# A minibinder at the surface of a phospholipase D-like domain

The surface covered by this binder was built from several β-strands, an adjoining helix rich in aromatic side chains, and the loops around them, including a proline-rich stretch near the N-terminus. It belonged to a phospholipase D-like domain-containing protein from unclassified Gammaproteobacteria. All structures and binding outcomes described here were computed, and none was measured experimentally.

Target sequence: MPIPRPGATASRSITATLDEARAATEQVTARARRLLAIYTPDLEPAIYDDPRFLETLRKLVLTRGYARVRVLLADPARVIYDASKFVRLARRITSHIDIRNIRADYRSNHSAFVIADDRALYYRAQAAGWHGIVETDDPAVARRYLAWFEEAWLASDPQAGARQQQQ

Starting binder sequence: MTEEEERFVRELIRLVERGKRNPPGMFEIYGQAYKRFAEFAVEKFGLDEDTAASFAQYFVFFAQFKGEEEAREVLEEARRLARR

Computed backbone of the complex, before any changes:
Amino acid sequence: MPIPRPGATASRSITATLDEARAATEQVTARARRLLAIYTPDLEPAIYDDPRFLETLRKLVLTRGYARVRVLLADPARVIYDASKFVRLARRITSHIDIRNIRADYRSNHSAFVIADDRALYYRAQAAGWHGIVETDDPAVARRYLAWFEEAWLASDPQAGARQQQQ
Amino acid sequence: MTEEEERFVRELIRLVERGKRNPPGMFEIYGQAYKRFAEFAVEKFGLDEDTAASFAQYFVFFAQFKGEEEAREVLEEARRLARR
Repeated sequence: MPIPRPGATASRSITATLDEARAATEQVTARARRLLAIYTPDLEPAIYDDPRFLETLRKLVLTRGYARVRVLLADPARVIYDASKFVRLARRITSHIDIRNIRADYRSNHSAFVIADDRALYYRAQAAGWHGIVETDDPAVARRYLAWFEEAWLASDPQAGARQQQQ
Repeated sequence: MTEEEERFVRELIRLVERGKRNPPGMFEIYGQAYKRFAEFAVEKFGLDEDTAASFAQYFVFFAQFKGEEEAREVLEEARRLARR
């Protein structure tokens, strides 16, 4: 290849554009069987309101009764609920999709990622950009990020509806 | 590598290693290493911001999961690209 991306392999690829971030998110989501874990600042409508992602998500939860989708929001005040297709879908299948506002002491994490089960990951070190790494089958990487997610998930108390602000 | 580049990459690798030992705060530390690498690549190597961000993403990933040699190679690749 005349201009290869640094560090790419058969199971690892990189993203640099929105279209690539959308494709990576859908690719990882399509691999989930039991758990899809999403860490995002504000549901990022450019990614999570994309029709390809939503159809893949819908297929997961409708065809796998044990599947769970967990979303941690780093900046929930920025979520535009009335315009969010993700939220509309989540409200129709509330038994499968849980959204929590991350506890404030975890908010210093400015990355974004999506993890399928404990094996696949799409990670952007800065959520504000589209540069990221996809690992389609790397449990060592996925489990480390999942361990952080699960700790933050358990620490972030559930409430009726999304938490709007911290007092 | 120049002396400046060697100090820089060693400092960043040590920073990522500290993050690995502190899981609750590790992503904040990785974000700092990302930003410092991208800024260095723009300022020192003259790379555009998009290219610098791609190398910064890879540097932080390799420093976390692959090792010091692989992370150092990311800097060398950025430098080689800049010489063109």

The 84-residue binder met the target mainly through its helices 2 and 3. Each mutant was built from, and compared with, the current lead, meaning the best design up to that point.

## The strand face and the loop before helix 2

The first mutant, Q57→Y + F61→E, altered helix 3. The binder's Q57 had hydrogen-bonded to the backbone of target A125 and rested against H131, G132 and I133, while its F61 lay on target R12, I133, E135 and V141. The predicted grip on the target loosened sharply. No reliable bound arrangement emerged, so neither swap could be singled out, and the starting design remained the lead.

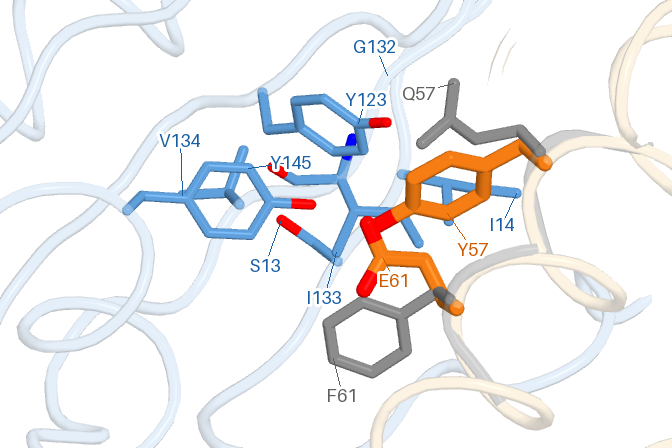
Q57→Y + F61→E laid onto the starting pose near target I14, Y123, I133 and Y145, with old side chains gray, new ones orange and target residues blue. The close-ups each come from a single predicted structure, whose polar contacts are dashed; some don't hold up in repeat predictions, and the text doesn't count them.

Next came P24→K + S54→T. The binder's loop residue P24 had only grazed target W148 and E151, and its S54 had hydrogen-bonded to target H131. Once both swaps were in the sequence, predicted affinity was higher, and this mutant became the current lead. K24 formed a salt bridge with target D105, lay against Y106 and made a backbone hydrogen bond to W148, although it also approached the positive R103. T54 gave up its hydrogen bond and brushed target P6, I14 and H131. The lysine's contacts suggested the likelier source of the gain, but this pair alone could not establish that.

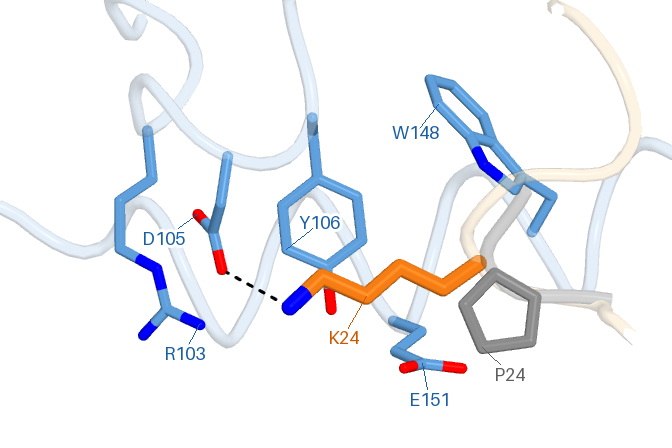
P24→K beside target R103, D105, Y106, W148 and E151.

## Helix 2 and neighbouring contacts

In F27→T + E77→D, the two original residues had very different surroundings. The binder's F27 nestled among target N109, F113, Y123, Y145 and W148, whereas its E77, on helix 4, had no lasting contact with the target. The pair made predicted binding much weaker, and the complex could not be placed with confidence. A small, polar threonine probably could not fill the aromatic pocket, though a contribution from D77 was not excluded.

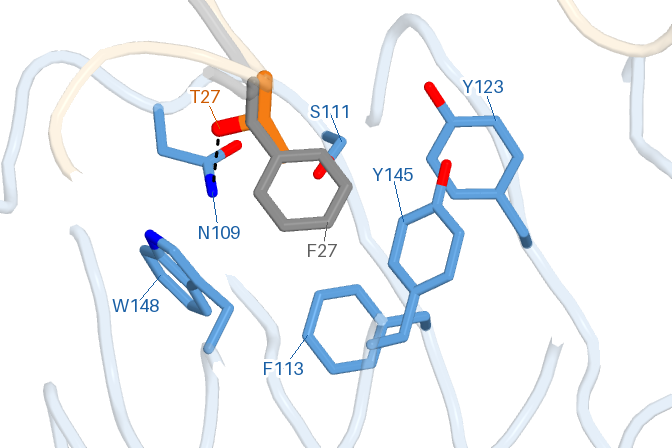
F27→T among target N109, F113, Y123, Y145 and W148.

G31→A added a methyl group to helix 2 where the glycine had lightly touched target Q126. The modelled grip loosened. Alanine likewise only skimmed Q126. Elsewhere, binder M26 and F62 gained contacts with target R144 and P6, respectively, and binder Y58 lost target G7. The methyl may have nudged the binder's seating, but the contacts offered no clear explanation.

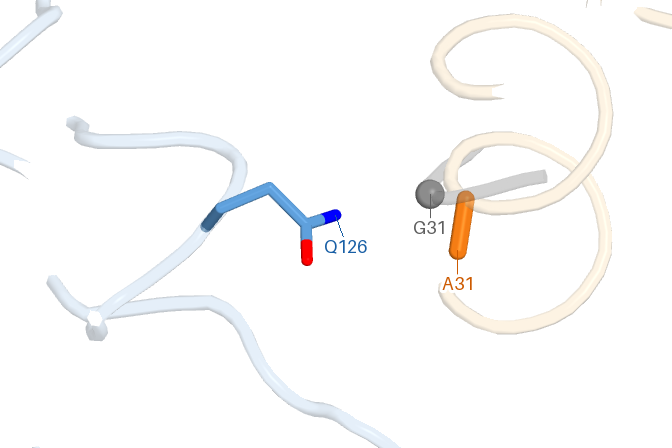
G31→A next to target Q126.

F61→E was then tested singly, replacing the helix 3 ring that had covered target R12, I133, E135 and V141 in the starting design. With this swap in the sequence, computed affinity was far lower. The glutamate formed a salt bridge with target R12 and still touched I133, but left V141 and sat close to the negative E135. Binder F55 and Y58 lost target P6 and G7, respectively, while binder F62 picked up P6. In this background, the ion pair apparently did not repay the lost nonpolar packing and the nearby like charge.

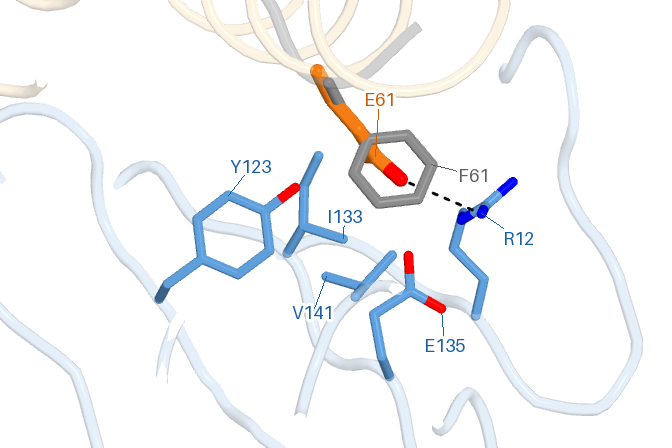
F61→E with target R12, Y123, I133, E135 and V141.

F27→N changed only the binder residue enclosed by target N109, F113, Y123, Y145 and W148. It made predicted binding much weaker, leaving no dependable model of the complex. Asparagine, like threonine, is smaller and more polar than phenylalanine, so both results fitted a pocket that needed a large hydrophobic occupant.

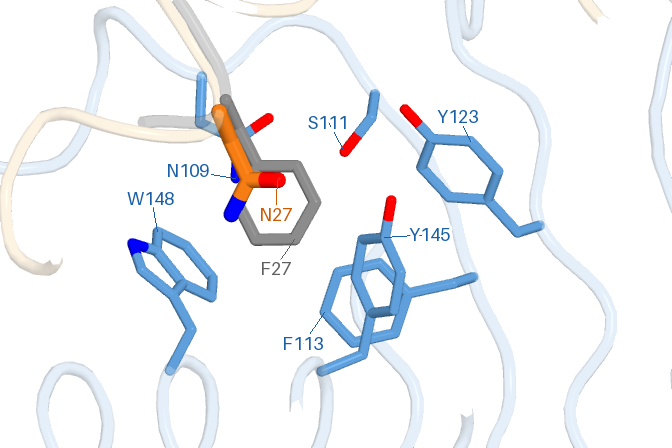
F27→N among target N109, F113, Y123, Y145 and W148.

K24→P restored the binder's original proline while keeping T54, removing the lysine that had paired with target D105 and contacted Y106 and W148. The predicted grip loosened. Proline again made only glancing contact with target W148 and E151. This reversal isolated a benefit of K24, plausibly from its salt bridge and longer reach, and the lead kept both K24 and T54.

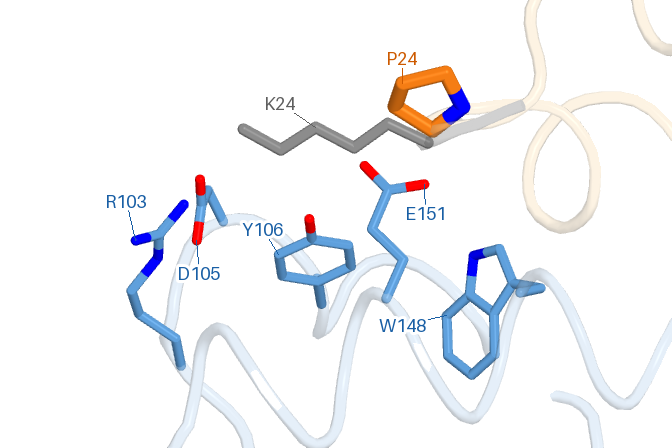
K24→P beside target R103, D105, Y106, W148 and E151.

## Helix 3 along the strands

Q57→Y by itself replaced the binder glutamine that had bonded to the backbone of target A125 and lain across H131, G132 and I133. With tyrosine in the sequence, expected affinity was higher, and the mutant became the current lead. Y57 kept those contacts, extended to target I14 and Y123, and added a hydrogen bond to the H131 backbone. Nearby, binder T54 settled onto target I14 and binder Y58 onto A8, and binder K20 gained a backbone hydrogen bond to target R144. Binder Y34 lost target Q126, and binder D50 lost a backbone bond to H131. Tyrosine probably suited the site because it covered more nonpolar surface while still offering hydrogen bonds.

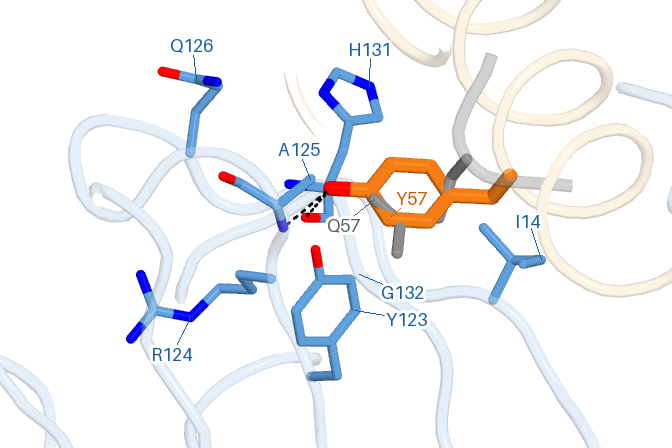
Q57→Y with target I14, Y123, A125, H131 and G132.

Y58→F + F65→Y removed one hydroxyl from the binder and added another. Y58 had lain along target P6, G7, A8, R12 and I14, hydrogen-bonding to the A8 backbone, and F65 had rested on target V141, R144 and Y145. Together the swaps made predicted binding much weaker, with no trustworthy placement. Losing a hydrogen bond at position 58 or burying a polar group at 65 could each have been responsible, and no mutant separated them.

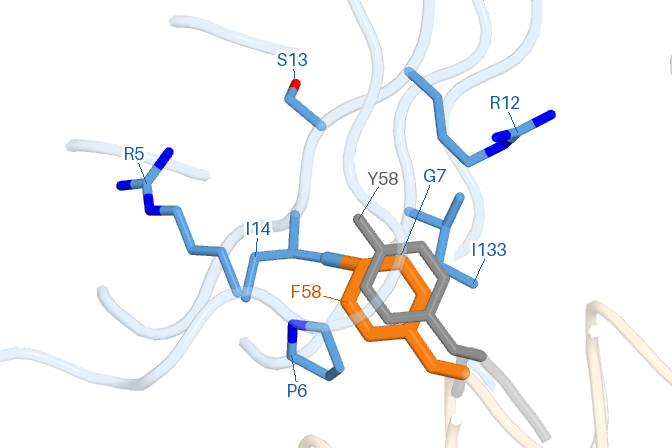
Y58→F with target P6, G7, R12, I14 and I133.

## Side chains of helices 2 and 3

Y34→E put a charge on helix 2 where the ring had leaned on target A125. The computed grip loosened greatly, and the binder had no well-defined position on the target. A carboxylate would be a poor partner for alanine, and the ring may also have supported the binder's own helices, so a short contact list had not meant a dispensable residue.

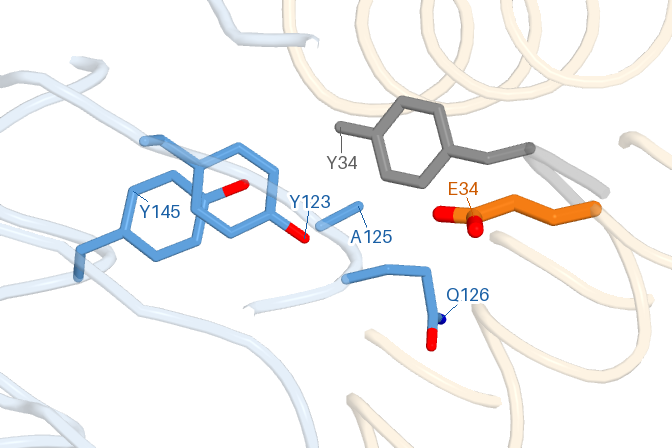
Y34→E near target Y123, A125, Q126 and Y145.

E28→M exchanged the binder glutamate that hydrogen-bonded to target S108 for a nonpolar side chain of similar length. Once methionine was present, predicted affinity was far lower. It scarcely reached S108, and binder Q64 lost its hydrogen bond to target Y145, although binder Y30 gained one to R144. The serine probably needed a good hydrogen-bond acceptor, which methionine is not.

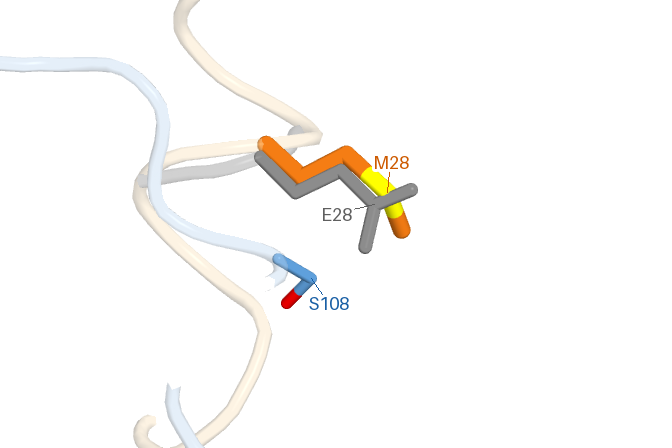
E28→M next to target S108.

F61→E was now introduced into the lead carrying K24, T54 and Y57, where the phenylalanine touched target R12, I133 and V141. The swap made predicted binding stronger, and this mutant became the current lead. E61 formed a salt bridge with target R12 and this time retained V141, despite lying near the negative E135 and D138. Binder Y58 gained target I133, and binder F65 gained target A140.

The same swap had been strongly unfavorable beside Q57, so Y57 may have supplied enough packing to free position 61 for an ion pair. Yet Y57 and E61 had also fared badly together in the first mutant, which lacked K24 and T54. The benefit therefore seemed to depend on the wider set of swaps.

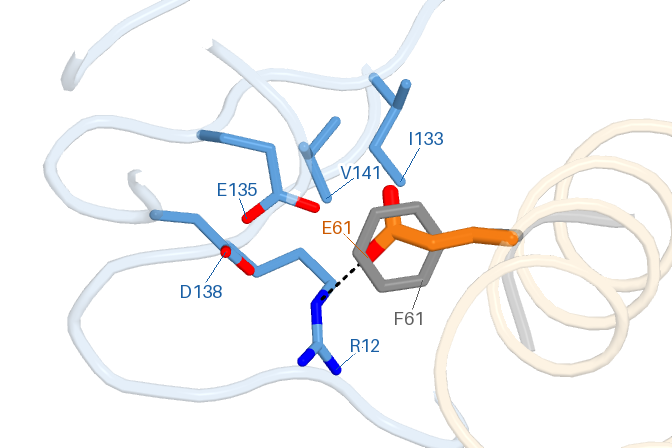
F61→E with target R12, I133, E135, D138 and V141.

## Around the junction of helices 1 and 2

G25→H placed a ring at a binder loop position that had no consistent target contact. The predicted grip neither tightened nor loosened appreciably, and the glycine was retained. Histidine just brushed target D105 and S108, presumably too lightly to matter.

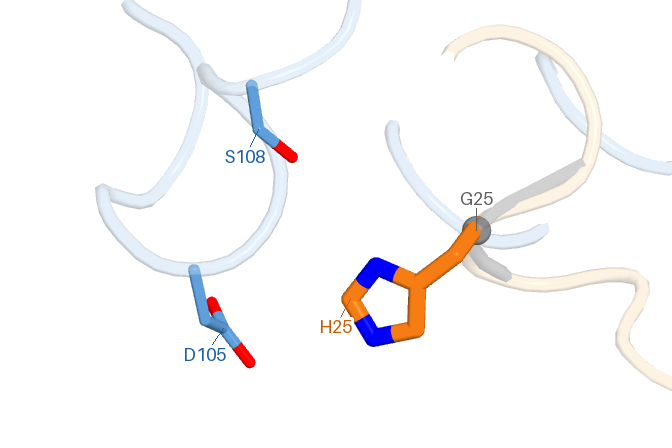
G25→H near target D105 and S108.

K20→L altered a helix 1 residue that had a backbone hydrogen bond with target R144. With leucine in the sequence, modelled affinity was about the same, and the lead kept its lysine. L20 made only faint contact with R144. Binder Q64 acquired a backbone hydrogen bond to that arginine, while binder F65 lost target Y145, and these small changes may have balanced out.

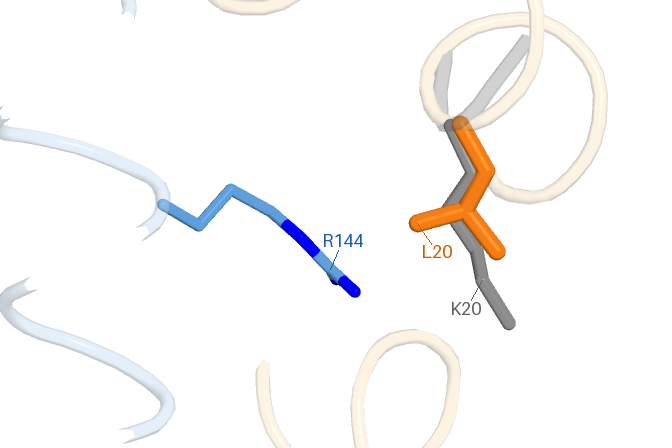
K20→L next to target R144.

M26→P replaced the helix 2 methionine that lay across target R144, Y145 and W148. It made predicted binding much weaker, and no convincing complex was obtained. Proline lacks methionine's reach and restricts the backbone, so it may have both uncovered this patch and displaced the adjacent binder F27.

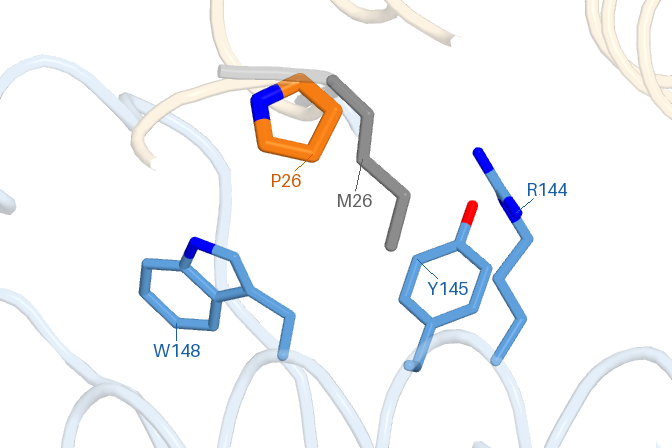
M26→P with target R144, Y145 and W148.

## What the target asks of a binder

The best design carried P24→K + S54→T + Q57→Y + F61→E. It was predicted to bind far better than the starting design, through a confidently modelled interface.

Final binder sequence: MTEEEERFVRELIRLVERGKRNPKGMFEIYGQAYKRFAEFAVEKFGLDEDTAATFAYYFVEFAQFKGEEEAREVLEEARRLARR

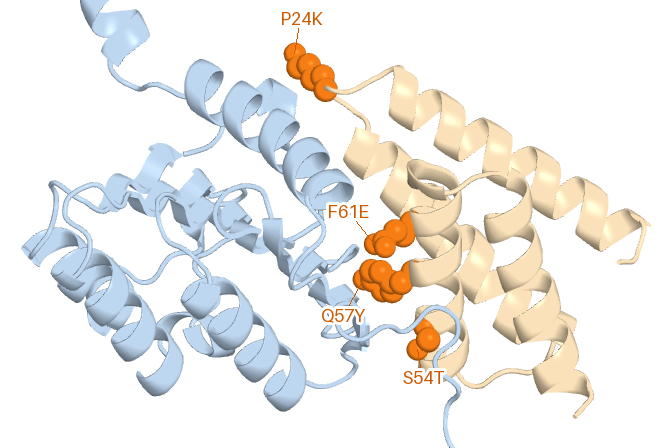
The whole final complex, with the target pale blue, the binder pale orange and the side chains that differ from the start as orange spheres.

The predictions favored an interface carried by large hydrophobic side chains: binder F27 in the pocket of target F113, Y123, Y145 and W148, binder M26 on the adjoining helix, and binder Y34 against target A125. On the strands they favored a tyrosine at binder position 57, combining broad packing with hydrogen bonds to the target backbone. Binder Y58 and F65 were best left as they were, although they were tested only together.

Around these, the predictions favored specific polar partners: a lysine at binder position 24 for target D105, and a glutamate at 28 for target S108. A glutamate at 61, facing target R12, was favored only with K24, T54 and Y57 all present. Binder positions 20 and 25 tolerated the swaps tried without predicted gain, and the separate value of T54 remained unknown. The changes to avoid, by these predictions, were small polar residues at 27, proline at 24 or 26, methionine at 28, a negative charge at 34, and even the extra methyl of alanine at 31.